Nanobody replacements against a Sphingomonas HlyB domain

A tryptophan on a β-strand is the landmark of this site, which it shares with several arginines and a short hydrophobic stretch. The target is the haemolysin activator HlyB C-terminal domain-containing protein from Sphingomonas, and the binder is a nanobody. All structures were predicted, and all outcomes were computed from their interfaces rather than measured.

Target: MAGTANASRLSGSFWLVTRNGGGVTNAPLGGQLGGSQAGVRLAYLLDRKHRVAAMVRVTSPLGSGLREAAIGLEWQPTRLPVRIVAEQRIAIDGGKGGPAIELVGGFGALPIGAGFRLESYAQAGAIHRDRTEGFVDGAAHLSHPVATLGAIPIDLGAGLWGGAQRGAERLDIGPSLTASLPIASQRLRVSLDWRQRIAGAARPGSGVALTLGADF

Starting nanobody: QVQLVETGGGLVQPGGSLRLSCAASGFDFGDYNMGWARQVPGKGLEWVSYIAVIGYIYYQDSVKGRFTISRDNAKSTVYLQMNSLKPEDTAVYYCATQQFQYPPYSSRESWGQGTQVTVSS

In silico complex, binder last:
Amino acid sequence: MAGTANASRLSGSFWLVTRNGGGVTNAPLGGQLGGSQAGVRLAYLLDRKHRVAAMVRVTSPLGSGLREAAIGLEWQPTRLPVRIVAEQRIAIDGGKGGPAIELVGGFGALPIGAGFRLESYAQAGAIHRDRTEGFVDGAAHLSHPVATLGAIPIDLGAGLWGGAQRGAERLDIGPSLTASLPIASQRLRVSLDWRQRIAGAARPGSGVALTLGADF
Amino acid sequence: QVQLVETGGGLVQPGGSLRLSCAASGFDFGDYNMGWARQVPGKGLEWVSYIAVIGYIYYQDSVKGRFTISRDNAKSTVYLQMNSLKPEDTAVYYCATQQFQYPPYSSRESWGQGTQVTVSS
């Protein structure tokens, strides 16, 4: 009886992104406009039938910028991987929080033939701090396995990364190298990108990005 | 916690059949993409077959026409029916799930422990 229908309600992720140079201080969290950052997100499923979860998130820039927390609700109204998020952002080190609403969707790495895999996401939303400001953000990544180093798969690919908000916009394209490391019961994904800015002027300019992350 | 348990592996003669099963728990199975990957000695992990929530189904070229992926959401189980097995299909087969997560780390993957399939005379 207990345990047969008992699905885990807790999920989360953590990430570390490093980039060369400073970035936009109020960029969408987890997005492609900001500079170096680290974060953790936890979600607790409140209603499995309607796919509603409570969420908390903490993020910190690695350079200049302000740490921020968020608390809110996530709703996935259908089986499609699209969620509506309503949250209150809370400044930790001063600054100004505010209510936000956003739409987030995407898919993980889908095998699409000849060994290639495609993944993508997009998000858009608005936050009210001193005024209401909108944002959009997204990425797509095409990859192919090219090697195995011991038990560690290595993928080579190309990506498209971009975002826009008041005062900052960019679109990047470039090669990507990804390793998936088995750490205990988790898999840590490490990606090394060259991101060539082909549109917009958001800093940092073209350069290297290193991303680490895992879900649980 | 997401848990994936594979069964149905074993030793089979060339031309034989096996049906792999992967029992899933710890999540709402119908909301997740599911797939089978295999580890051939000396090669990397490669997708064999995949079934997405949105209806997309993938088969690696080497198994098309021989393998069939299916899922039973009521039983929280994904299956791989493997027919006309060849020695080249010898590998450890892993069940996996993927779900879109939250930027910048855009997907969550969970993997089972694997089940050995050996095709040999």

Numbering runs sequentially along each chain, not by an antibody scheme. Replacements are always in the binder, and each mutant was built on and compared with the incumbent, the best design so far.

Mutant 1. Combining p.Asp31Glu, p.Tyr105Phe and p.Ser107Tyr was predicted to strengthen binding greatly, and this became the incumbent. In CDR3, Ser107 had only grazed the target, whereas tyrosine lay against target Gly108, Ala109, Glu119 and Arg189. Binder Phe105 gave up a hydrogen bond to the target Gly213 backbone but packed more widely, reaching target Thr211 and Leu212. Glu31 in CDR1 lost aspartate's salt bridges to target Arg51 and Arg79. Broader aromatic packing probably outweighed those losses.

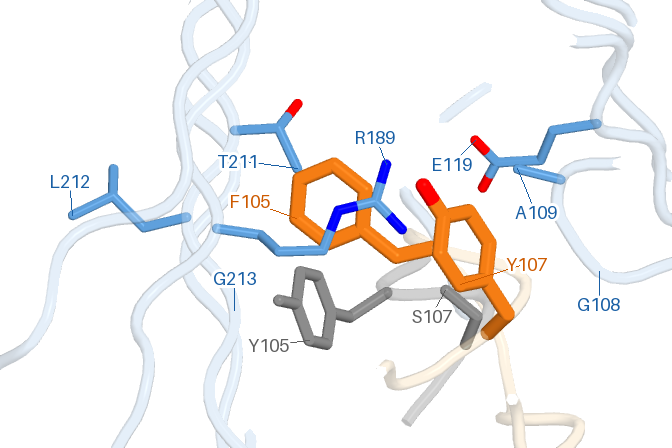
Replacements p.Tyr105Phe and p.Ser107Tyr near target Glu119, Arg189 and Leu212, with old side chains gray, new ones orange and target residues blue. Each close-up shows one of several predicted models, with close polar atoms joined by dashes; a bond that most other predictions lack is treated as absent in the text.

Mutant 2. With p.Tyr56Asp, p.Tyr58His and p.Tyr107Trp, the design ranked far lower and had no reliable docking arrangement. Binder Tyr56 and Tyr58 in CDR2 had covered the target's Leu110 to Gly113 stretch. Smaller, more polar side chains may suit that greasy surface poorly, though the tryptophan could also have contributed.

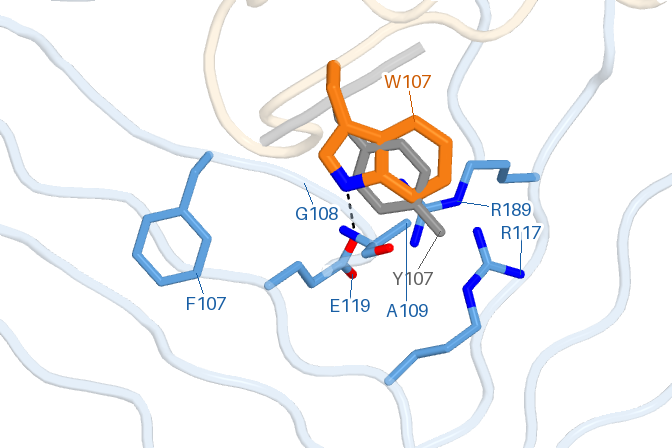
Replacement p.Tyr107Trp near target Ala109, Glu119 and Arg189.

Mutant 3. The set p.Gly30Lys, p.Tyr56Arg and p.Tyr102His was predicted to be very harmful. Binder Arg56 lost tyrosine's hydrogen bond to the target Pro111 backbone and only brushed Leu110. Binder His102 met target Trp15 and Arg41 but dropped the hydrogen bond to Glu74. Position 30 stayed peripheral, and the weakened CDR2 grip was a plausible cause.

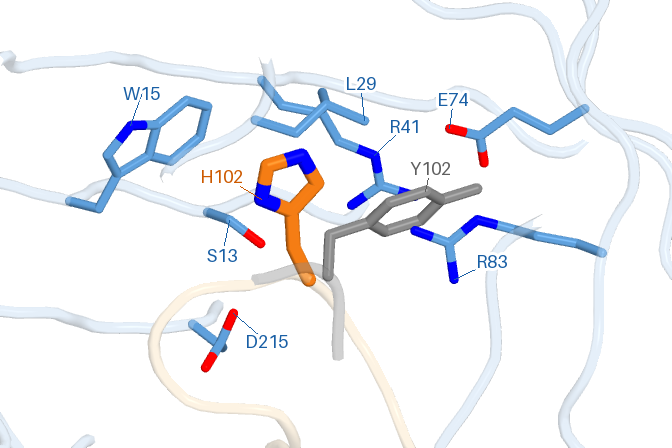
Replacement p.Tyr102His among target Trp15, Arg41 and Glu74.

Mutant 4. Three neighbouring CDR3 replacements, p.Ser106Asp, p.Tyr107Pro and p.Arg108Leu, were predicted to weaken binding severely. No dependable pose emerged. Binder Ser106 had hydrogen-bonded to target Glu119, which an aspartate might repel, while proline removed both the aromatic ring and the backbone NH at binder position 107.

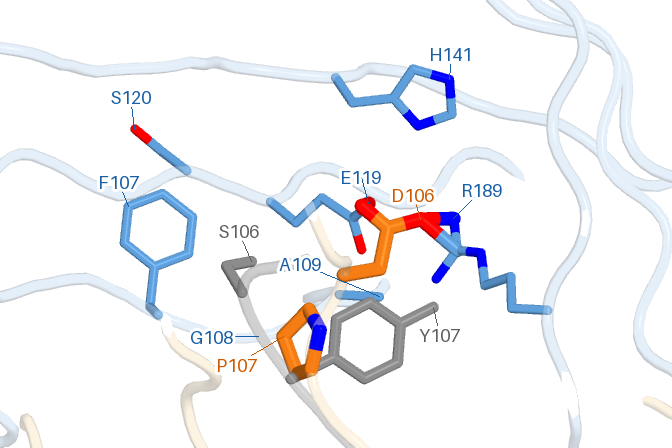
Replacements p.Tyr107Pro and p.Ser106Asp near target Phe107, Glu119 and Arg189.

Mutant 5. Next came p.Tyr56Trp, p.Phe105Glu, p.Ser106Gly and p.Glu109Ile, which ranked far lower and could not be placed with confidence. They put a charge where binder Phe105 had packed, removed the Ser106 hydroxyl and eliminated the Glu109 salt bridge to target Arg117. Any of these, or the bulkier tryptophan, could have mattered.

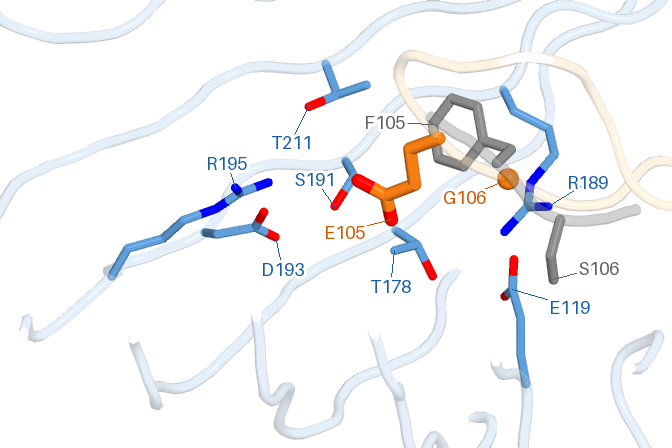
Replacements p.Phe105Glu and p.Ser106Gly, laid onto the earlier design's pose, near target Glu119, Arg189 and Thr211.

Mutant 6. Together, p.Gly30Lys, p.Tyr58Leu, p.Pro103Val and p.Phe105Tyr were predicted to be strongly harmful, leaving the pose uncertain. Binder Pro103 had rested on target Val104 and Tyr121, and valine may have loosened the loop. Leucine also lacked the flat face that binder Tyr58 had laid over target Pro111.

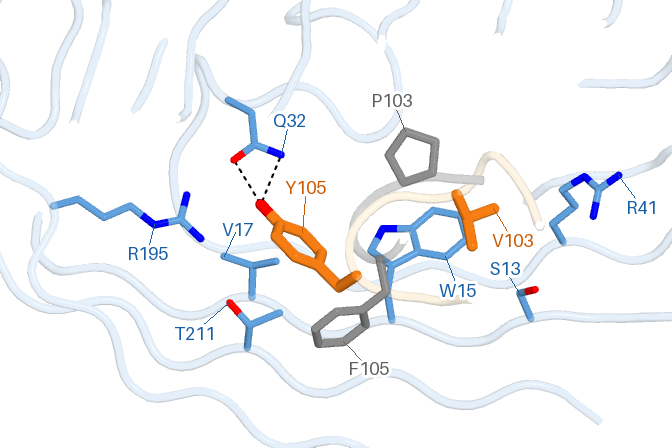
Replacements p.Phe105Tyr and p.Pro103Val near target Trp15, Arg41 and Thr211.

Mutant 7. The design carrying p.Gly26Leu, p.Ile54Leu and p.Arg108Met ranked lower. Binder Leu26 made only glancing contact, Leu54 switched from target Pro81 to Leu80, and Met108 added target Arg189 and Ala214 to its contact with Asp215. Binder Val53, Tyr58 and Gln101 each lost a contact, but these mixed changes did not clearly explain the decline.

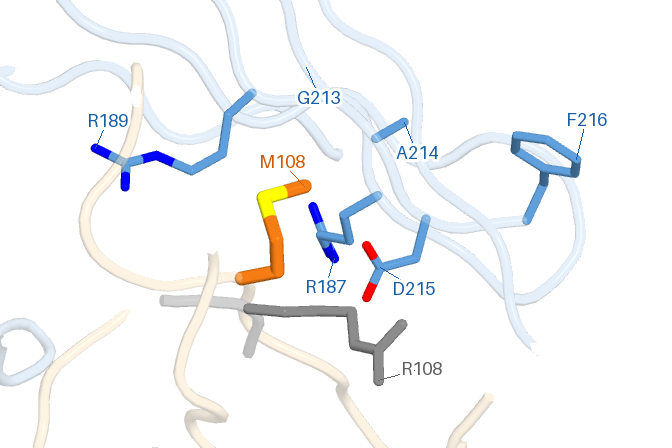
Replacement p.Arg108Met beside target Arg189, Ala214 and Asp215.

Mutant 8. Predicted binding weakened sharply with p.Ile54Leu, p.Tyr56Ser, p.Pro104Leu and p.Ser106Pro, and no trustworthy complex formed. Binder Pro104 had sat against target Trp15. Moving a proline along CDR3 may have reshaped the loop, while serine was probably too short to replace binder Tyr56 on target Leu110.

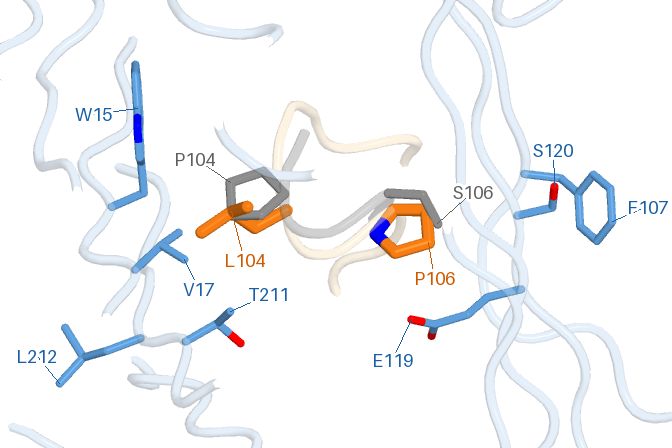
Replacements p.Pro104Leu and p.Ser106Pro near target Trp15, Phe107 and Glu119.

Mutant 9. The trio p.Tyr50Glu, p.Pro103Gln and p.Phe105Leu ranked far lower, with its placement unresolved. Binder Tyr50 had packed on target Leu110 and Pro111, an unlikely home for a carboxylate. CDR3 simultaneously lost two rings that had pressed against the target.

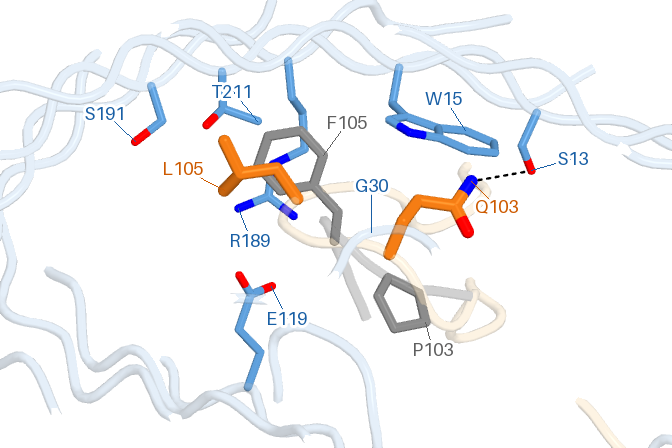
Replacements p.Phe105Leu and p.Pro103Gln near target Trp15, Arg189 and Thr211.

Mutant 10. Introducing p.Tyr50Asn, p.Phe100Gly and p.Tyr102Asp was predicted to be very harmful, and the pose moved. Binder Phe100 had covered target Pro81, Arg83 and Val104 to Gly106, but glycine made only faint contact. Binder Asn50 no longer reached target Leu110. New salt bridges from binder Asp102 to target Arg41 and Arg83 apparently could not compensate for the lost packing.

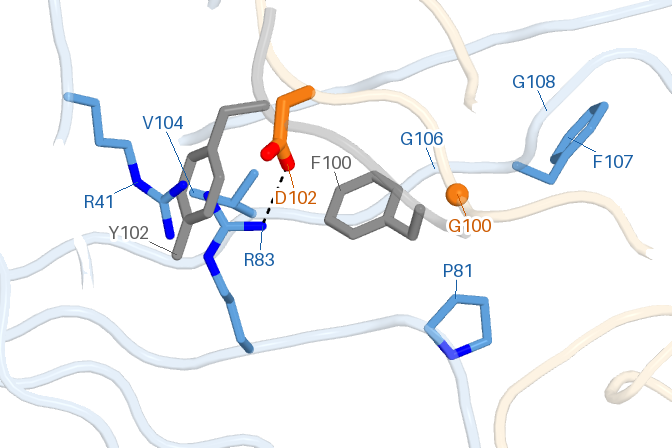
Replacements p.Tyr102Asp and p.Phe100Gly near target Arg41, Arg83 and Val104.

Mutant 11. The hydrophobic set p.Val53Trp, p.Ile54Phe, p.Tyr56Ile and p.Phe105Leu was predicted to weaken binding greatly. Binder Trp53 found target Leu80 and Pro81, and Phe54 found Leu110, but Ile56 held no stable contact. Binder Leu105 kept only target Arg189 and Gly213. Hydrophobicity alone seemed a poor substitute for the original rings at 56 and 105.

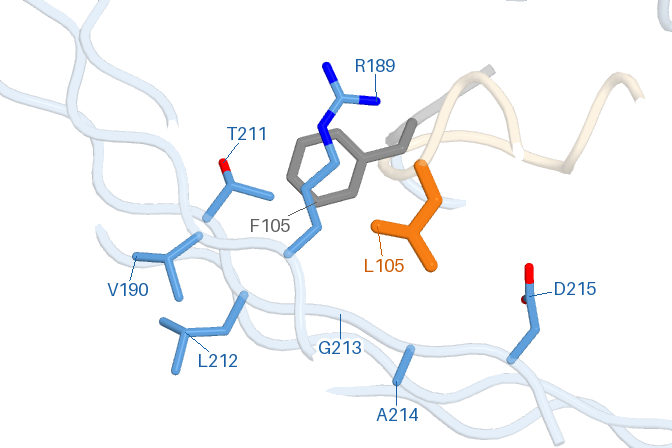
Replacement p.Phe105Leu beside target Arg189, Thr211 and Gly213.

Mutant 12. With p.Gln98Ala, p.Pro103Met, p.Ser106Trp and p.Tyr107Gln, the nanobody ranked far lower and lacked a credible pose. Alanine could not reproduce binder Gln98's hydrogen bond to the target Ala109 backbone. Tryptophan may also have crowded the spot where serine had met target Glu119, and two more packing rings were gone.

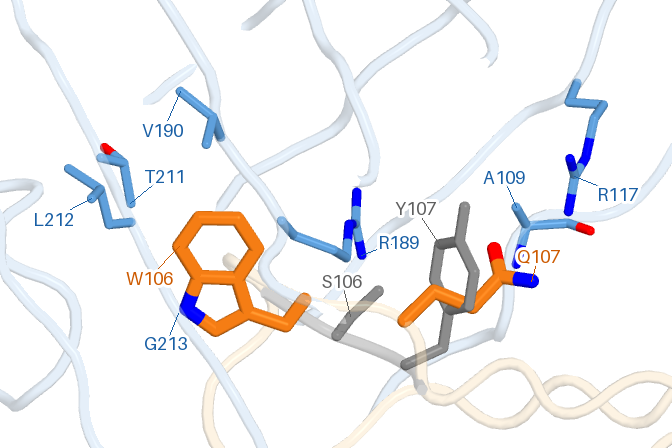
Replacements p.Ser106Trp and p.Tyr107Gln, laid onto the earlier design's pose, near target Ala109, Arg117 and Arg189.

Mutant 13. Here p.Pro103Phe accompanied the reversions p.Glu31Asp and p.Tyr107Ser, a combination predicted to be highly harmful. Binder Asp31 recovered both salt bridges, yet Ser107 again only skimmed the target. Binder Phe103 left target Val104 and Tyr121 for Trp15, Leu29 and Gln123. This suggested that CDR3 fit mattered more than the CDR1 charge pairs.

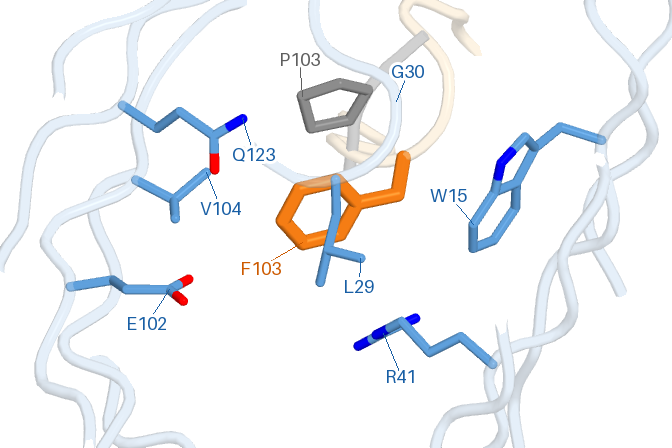
Replacement p.Pro103Phe near target Trp15, Leu29 and Gln123.

Mutant 14. The combination p.Asn33Asp, p.Ile54Phe, p.Gln99Lys and p.Tyr102Gly ranked higher and became the incumbent. Binder Phe54 spanned target Pro81, Phe107 and Leu110, where isoleucine had packed only on Pro81. Binder Gly102 surrendered tyrosine's packing and its hydrogen bond to target Glu74, while Asp33 and Lys99 made little contact. Binder Phe100 gained target Phe107 and Tyr121, and Asp28 paired with target Arg48. A fuller hydrophobic cluster may explain the gain, but no replacement was tested alone.

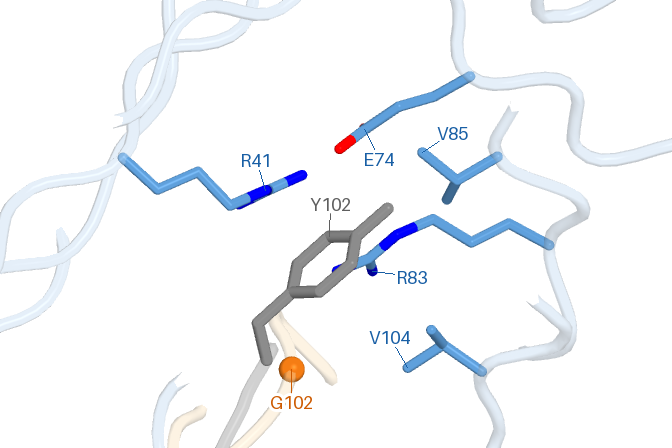
Replacement p.Tyr102Gly near target Arg41, Glu74 and Arg83.

Mutant 15. Adding p.Asp28Glu, p.Glu31Ile and p.Pro104Val was predicted to be harmless, ranking about level, so the incumbent stayed. Binder Glu28 moved its salt bridge from target Arg48 to Arg51, which Glu31 had held in the incumbent. Binder Ile31 packed on target Arg51 and Arg79, and Val104 traded target Trp15 for Gly30. These exchanges appeared to balance.

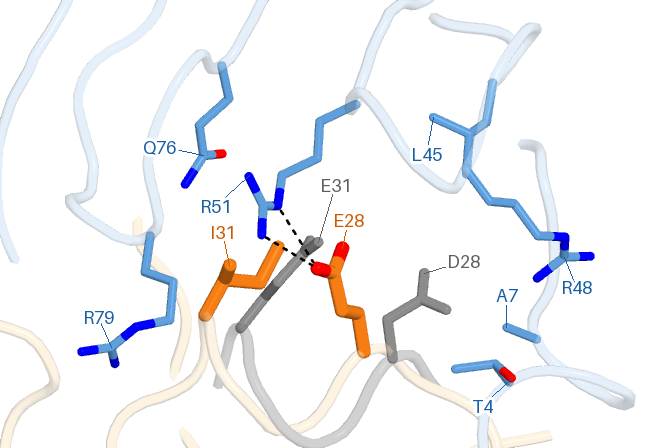
Replacements p.Asp28Glu and p.Glu31Ile near target Arg48, Arg51 and Arg79.

The best design was mutant 14, which also carried the replacements of mutant 1. It ranked far higher than the start, with a confidently predicted interface.

Final nanobody: QVQLVETGGGLVQPGGSLRLSCAASGFDFGEYDMGWARQVPGKGLEWVSYIAVFGYIYYQDSVKGRFTISRDNAKSTVYLQMNSLKPEDTAVYYCATQKFQGPPFSYRESWGQGTQVTVSS

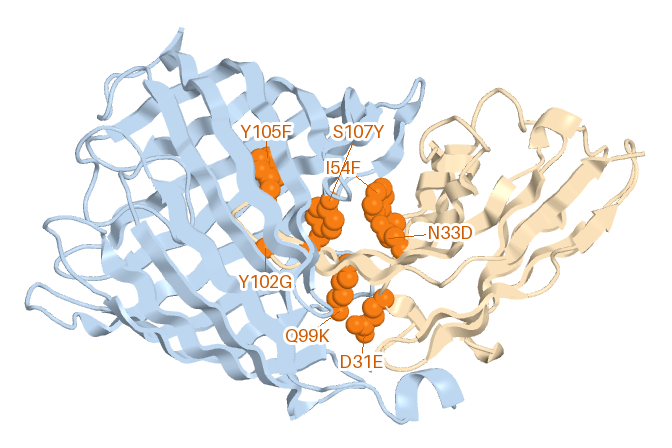
The final complex, with the target pale blue, the binder pale orange and side chains differing from the start as orange spheres.

The predictions favored aromatic cover for the target's hydrophobic surface: binder Tyr50, Phe54, Tyr56 and Tyr58 around target Leu110 and Pro111, and binder Phe100 over target Val104 to Phe107. In CDR3 they also favored a compact Pro103 against target Tyr121, a small polar Ser106, and rings at 105 and 107. Binder Phe105 finally lay along target Glu119 to Tyr121 and Ala139 to His141, with Tyr107 on target Ala109 and Arg189. Binder Gln98 supplied a hydrogen bond, and acids at 28, 31 and 109 paired with target arginines.

Binder positions 28, 31 and 104 tolerated change, and 102 needed no side chain. The predictions argued against trading aromatic packing for salt bridges, or replacing Tyr56, Pro103, Ser106 or Tyr107. Every mutant that altered one of those four ranked far lower, although always with other replacements present.